# Designing a minibinder for a Streptomyces helicase-associated domain-containing protein

The target is a helicase-associated domain-containing protein from Streptomyces, possibly just one domain of it.

Target sequence: MPLPPEQEAHAKPSKAASGAFERGIAALAQYKARTGSATAPRGHVEQLEDGAEVKLGVFLSNTKTRHAKLTAARRKVLVELGVDWA

Starting binder: SYSRILRVRLRDGSYIYVIIFYEFDGMRVFFIDENGNFLDRVFVDKEEDLEEQIEDVIEEINEKLEQQ

Co-folded model of the target and the binder:
């Protein structure tokens, strides 16, 4: 559905149905199920079943850099998937 | 290398600055409050992902402010 041009008065709708964190988590979970590891090369791209490509290596690097700024809920999800902050 | 500065209105009506530094391997993005205090940062390797990554960090900033 096309939106009128005035949407710049409000934040743009975020990229449709899921956000970057949720897709990053889906990619990490898929990668871990396949490889047994929560560590991926920095350049790794994980392709989800719906065809979406998630830059998982960048996602992991960013979560480590931002660890103190993440909400508690997001940190808990990452810890449950085995992300090591050290 | 060059930089861009965006001024973004948060849900509580305050403003932040989003400073994007374009570098050889991607973009470093800094989030600064109206007073110049550091809020957050993120690295984005490709410009096509820049908007989504910025929006995700802004959402997290909004959520943290609403919990205060």
């Amino acid at each position: 559905m096309p939106l009128p041009p005035e949407q710049e008065a409000h934040a743009k709708p975020s990229k449709a149905a899921s956000g970057a964190f949720e897709r990053g988590i889906a990619a990490l979970a898929q990668y871990k199920a396949r490889t047994g590891s929560a560590t991926a090369p920095r350049g790794h791209v994980e392709q989800l079943e719906d065809g979406a490509e998630v830059k998982l290596g960048v996602f992991l690097s960013n979560t480590k850099t931002r660890h103190a700024k993440l909400t508690a809920a997001r940190r808990k999800v990452l810890v449950e998937l085995g992300v090591d902050w050290a | 290398s060059y930089s861009r500065i965006l001024r973004v209105r948060l849900r509580d009506g305050s403003y932040i600055y989003v400073i994007i530094f374009y570098e050889f391997d991607g973009m470093r993005v800094f989030f600064i409050d109206e007073n110049g205090n550091f809020l957050d940062r993120v690295f984005v390797d490709k410009e096509e992902d820049l908007e989504e990554q910025i929006e995700d960090v802004i959402e997290e900033i909004n959520e943290k402010l609403e919990q205060q």

All structures and binding outcomes here are computed predictions, and none comes from an experiment.

Trial 1. The edit D45A removes a negative charge from a loop of the starting binder, which has no reliable pose to read contacts from. Should this variant bind worse? Result: No, it is predicted to bind far better, and becomes the current lead. A45 rests against target K55. A small, uncharged side chain may let this loop settle more easily.

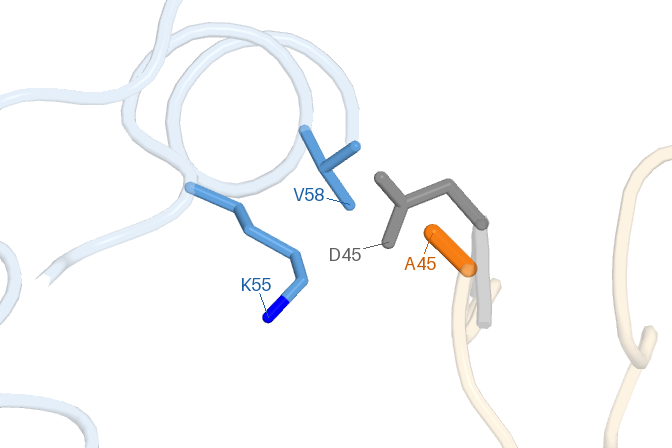
D45A beside target K55 and V58, with the old side chain gray, the new one orange and target residues blue. In every panel, a dashed line is a polar contact in that particular model; the discussion ignores those that don't recur across predictions.

Trial 2. Binder V42, on the fourth strand, lies against target N62 and R66. Does V42I help, hurt or make no difference? Result: It hurts predicted binding badly and is dropped. No dependable pose remains, which suggests there is little room for an extra methyl group.

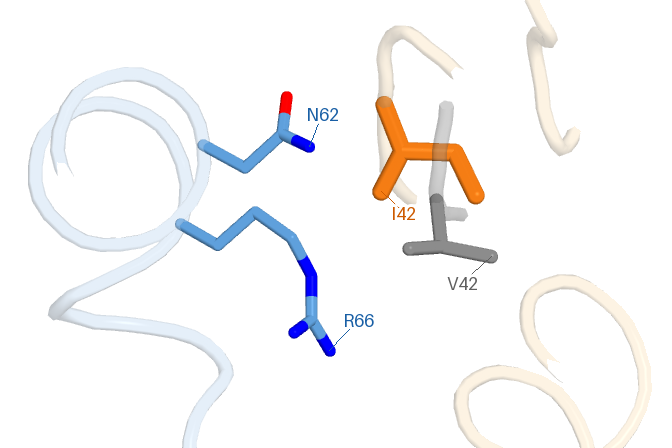
V42I beside target N62 and R66.

Trial 3. I5T changes a first-strand residue with no steady target contact, and D56M replaces a helix residue that touches target A20 and forms a salt bridge with target R74. Does the binder now attach better? Result: Yes, it is expected to, and both edits enter the current lead. M56 lies against target A20 and F21, the pose shifts, and binder E60 loses its contacts with target L70 and T71. Nonpolar packing may offset the lost bridge, but neither edit can be credited alone.

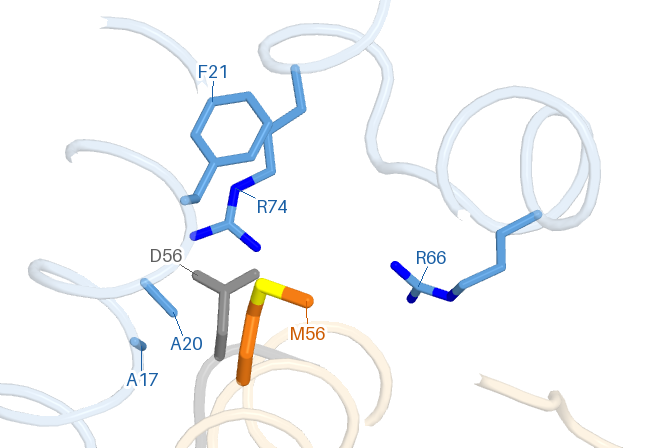
D56M among target A20, F21, R66 and R74.

Trial 4. Binder E60, in the helix, forms salt bridges with target R66 and R74 and also leans on the latter. Which way does E60V move affinity? Result: Sharply downward in the prediction, so the current lead stays. The variant finds no convincing placement. With position 56 uncharged, this design may depend on E60 to pair with the arginines.

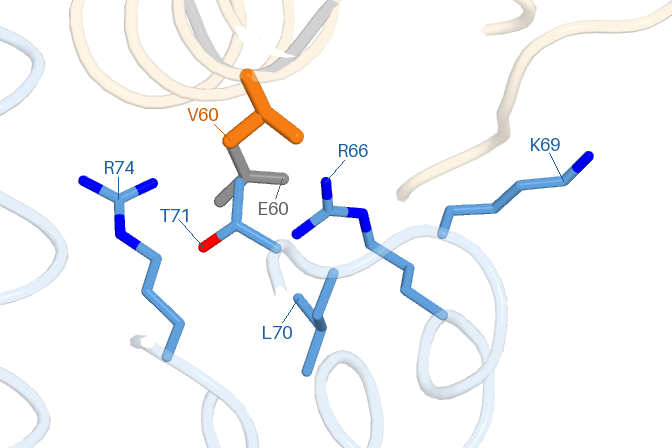
E60V laid onto the earlier pose, near target R66, K69 and R74.

Trial 5. L10S, A45I and E60Q come together. Binder L10 has no steady target contact, A45 now only grazes target K55 and V58, and E60 bridges target R66 and R74. Should we expect weaker binding than with the current lead? Result: Yes, far weaker predicted binding, and the edits are discarded. No reliable pose emerges. Losing the charge of E60 could matter here, though the other edits may share the blame.

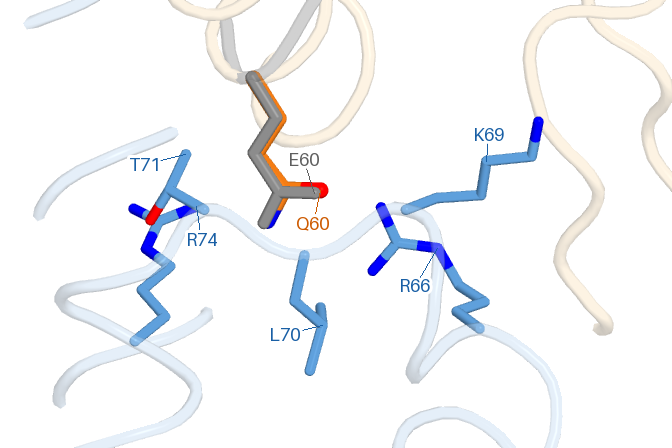
E60Q laid onto the earlier pose, near target R66, T71 and R74.

Trial 6. Binder R41 touches target T65 and makes a backbone hydrogen bond to target R66, A45 brushes target K55 and V58, and D49 forms a salt bridge with that lysine. How would you rate R41H, A45W and D49Y together: helpful, harmful or neutral? Result: Neutral for predicted binding, so they are not kept. H41 only skims target T65 and R66, while W45 meets target R42, V58 and S61, and Y49 meets target K55 and V58. The pose shifts, with binder D40 and Q53 gaining contacts as F38, V42 and K46 lose some. The gains and losses may cancel.

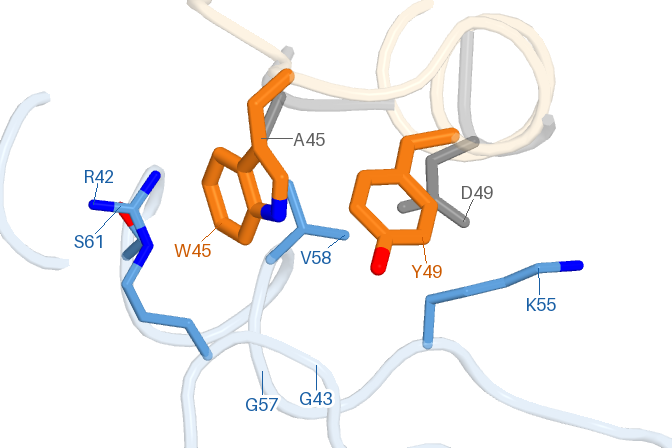
A45W and D49Y near target R42, K55, V58 and S61, with the old binder laid onto the new pose.

Trial 7. Binder K46, in a loop, lies alongside target K55. Does K46Q make the binder attach better? Result: No, it is predicted to attach far less well, and the current lead stands. No trustworthy pose is found. Removing a positive charge beside a lysine looks attractive, and the contacts do not explain the loss.

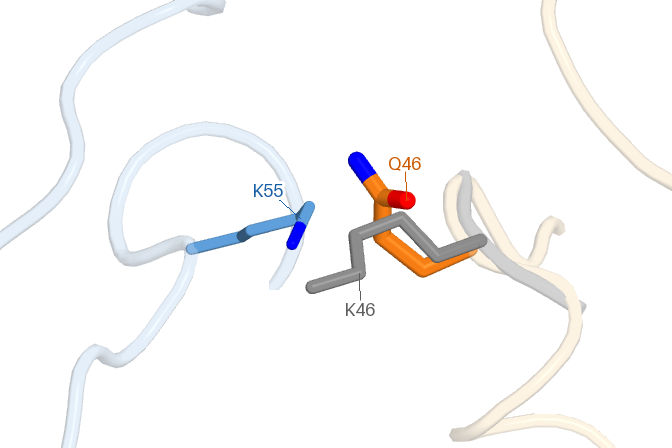
K46Q laid onto the earlier pose, beside target K55.

Trial 8. R4M, R7F and R9A remove arginines from the binder's first strand. R4 and R7 have no steady target contact, and R9 just reaches target H10. In which direction does affinity shift? Result: Steeply downward, as computed, and the edits are set aside. The variant has no settled pose. So faint a contact hardly explains this, and the cause may lie in the binder's own sheet or overall charge.

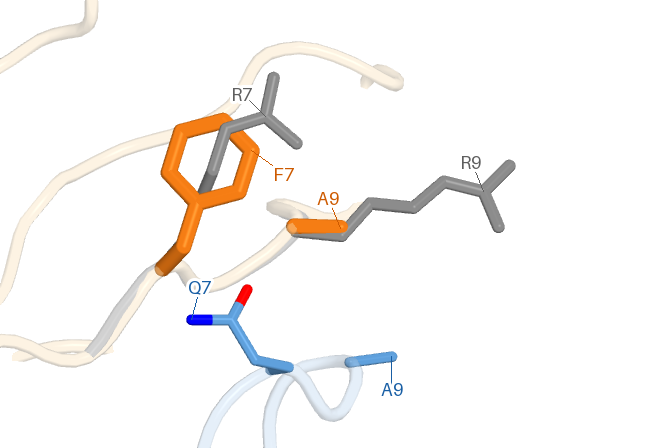
R9A and R7F laid onto the earlier pose, near target Q7 and A9.

Trial 9. E59K reverses the charge of a binder helix residue that only grazes target P13. Should it bind worse than the current lead? Result: Yes, much worse by prediction, so it is rejected. No reliable placement survives, perhaps because lysine is repelled by nearby target R74.

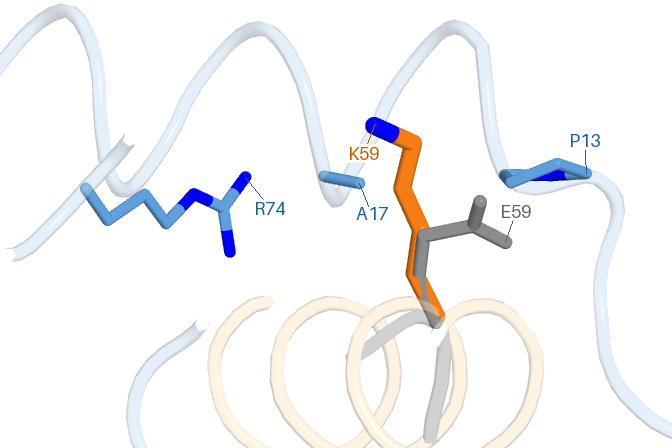
E59K laid onto the earlier pose, near target P13, A17 and R74.

Trial 10. E60T puts a short, polar side chain in place of the binder glutamate that bridges target R66 and R74. Does it help, hurt or leave things level? Result: It greatly hurts modelled binding, and E60 stays. The pose becomes uncertain. In this M56 design, a hydroxyl apparently cannot stand in for the negative charge.

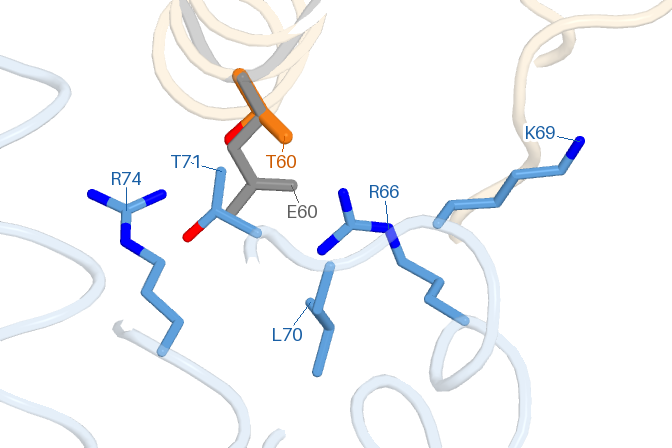
E60T laid onto the earlier pose, near target R66, L70 and R74.

Trial 11. Binder R9 makes only glancing contact with target H10. Is attachment better after R9Q? Result: No, it is predicted to be about as before, and the edit is not adopted. Q9 rests on target E8. Arginine itself seems dispensable at this position.

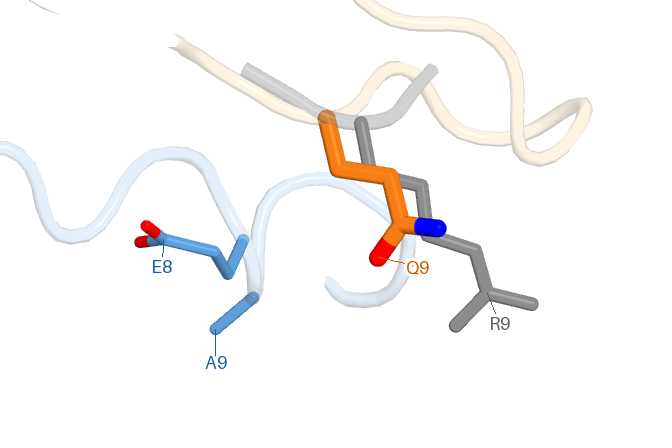
R9Q beside target E8 and A9.

Trial 12. L10D changes a binder strand residue without steady target contact, and F38L replaces a loop ring that lies against target K69. Where does affinity go? Result: Far downward in the model, leaving the current lead in place. There is no dependable pose. Aspartate may unsettle the fold, or leucine may cover the lysine's carbon chain less well, and this trial cannot separate the two.

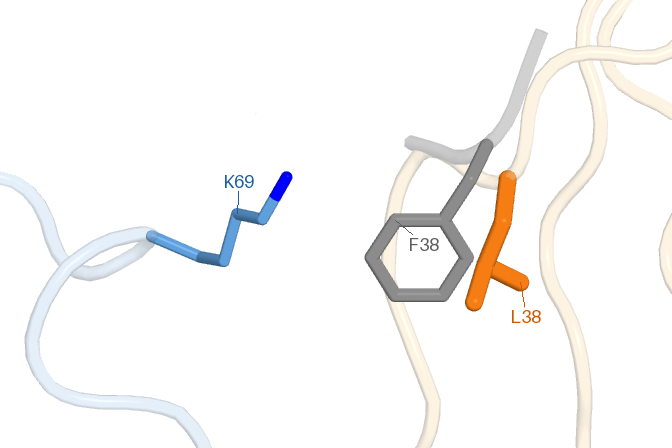
F38L laid onto the earlier pose, beside target K69.

Trial 13. K46S, E48K and M56D come together. Binder K46 leans on target K55, E48 has no steady target contact, and M56 touches target A20 and F21. Should this combination bind worse? Result: No, it is predicted to bind better, and becomes the current lead. S46 only brushes target K55, and K48 makes no steady contact. The restored D56 touches target A20 and bridges to target R74, while binder E60 regains its contact with target L70 and its hydrogen bond to the target's T71 backbone. These contacts may contribute, but both D56 and M56 have now appeared in improved combinations, so neither is shown to be superior.

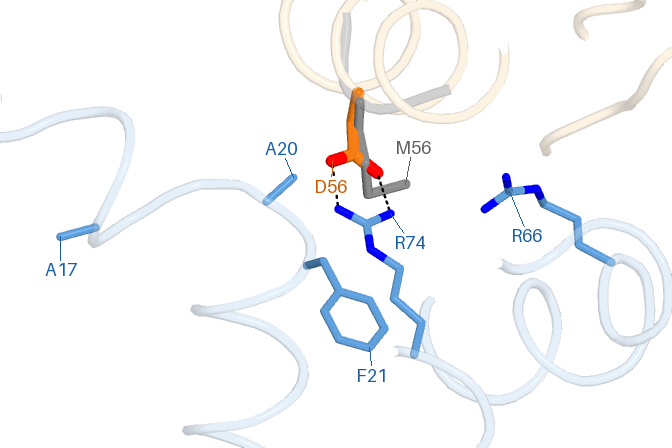
M56D among target A20, F21, R66 and R74.

Trial 14. Binder E60 now bridges target R66 and R74, touches target L70 and T71, and hydrogen bonds to that threonine's backbone. Is E60V helpful, harmful or neutral here? Result: Helpful to predicted binding, and it joins the current lead. V60 sits against target R74. The same edit was very costly in trial 4. Plausibly, D56 now balances that arginine's charge and frees position 60 for nonpolar packing, although binder positions 46 and 48 also differ.

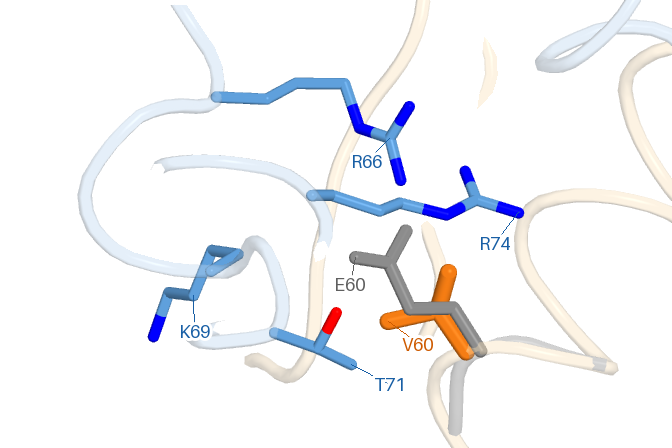
E60V near target R66, T71 and R74, with the old binder laid onto the new pose.

Trial 15. Binder V8 and E55 have no steady target contact, and V57 lightly touches target R66. Do V8K, E55D and V57E improve attachment? Result: No, computed attachment is far poorer, and none is kept. The variant lacks a credible pose. Replacing two valines with charged residues may disturb the binder's core, though no edit is tested alone.

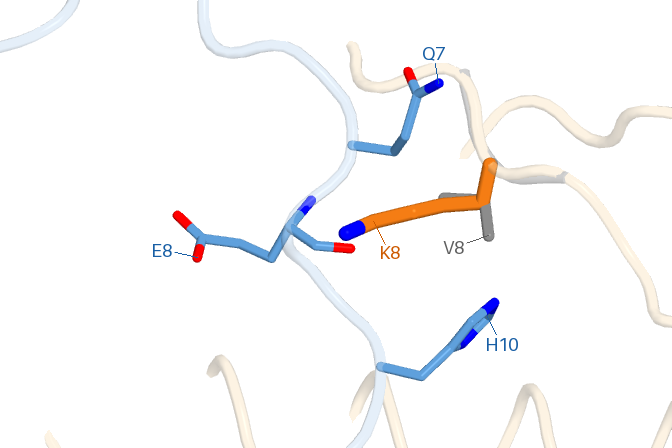
V8K laid onto the earlier pose, near target Q7, E8 and H10.

Trial 16. D49E lengthens the binder helix side chain that forms a salt bridge with target K55. Which way does it push affinity? Result: Strongly downward in the prediction, so D49 stays. No reliable pose remains despite the conserved charge. Geometry may matter, but the larger tyrosine was tolerated alongside other edits in trial 6, so length alone is no explanation.

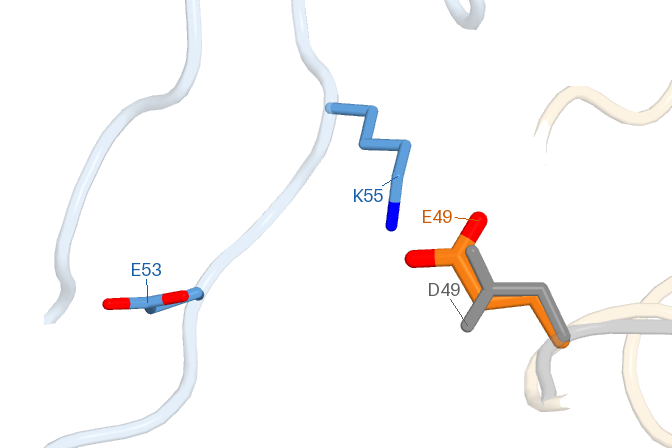
D49E laid onto the earlier pose, near target E53 and K55.

The best design overall is the lead from trial 14, carrying I5T, D45A, K46S, E48K and E60V. It has a confidently modelled interface and is predicted to bind far better than the start.

Final binder: SYSRTLRVRLRDGSYIYVIIFYEFDGMRVFFIDENGNFLDRVFVASEKDLEEQIEDVIEVINEKLEQQ

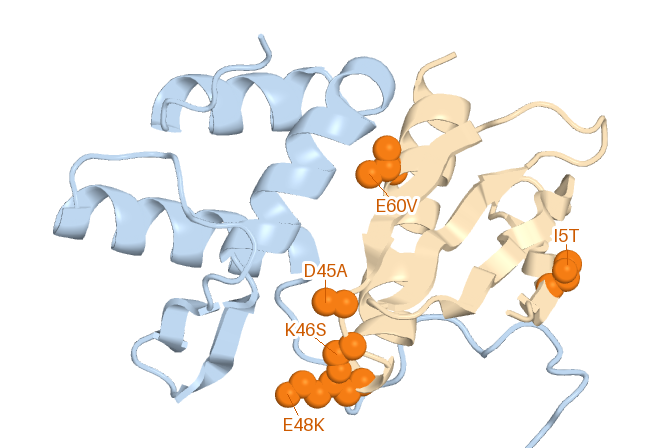
The whole final complex, with the target pale blue, the binder pale orange and side chains that differ from the start as orange spheres.

The predictions favor a binder that meets this target's basic surface with well-placed acidic side chains. Binder D40, D49, E52 and D56 form salt bridges with target R66, K55, R23 and R74, respectively, and the last two acids also rest on target A20. They favor keeping an acid at binder position 56 or 60: valine at 60 does well in the design with D56, whereas every variant with both positions uncharged fares badly.

The favored interface also relies on a close fit along the binder's fourth strand. R41 and F43 make backbone hydrogen bonds to target R66 and N62, with a compact valine at 42 between them. Binder F38 lays its ring against target K69, binder K64 hydrogen bonds to that residue's backbone, and a small alanine at binder position 45 suits the spot beside target K55. Charge matching need not be perfect, since binder R28 and K48 sit near target R42 and K55.

The predictions argue against aspartate at binder position 45 and lysine at 59, and against assuming that mild edits such as V42I, K46Q or D49E are safe. More tentatively, because those edits came in groups, they also discourage polar or charged replacements for binder V8, L10 and V57.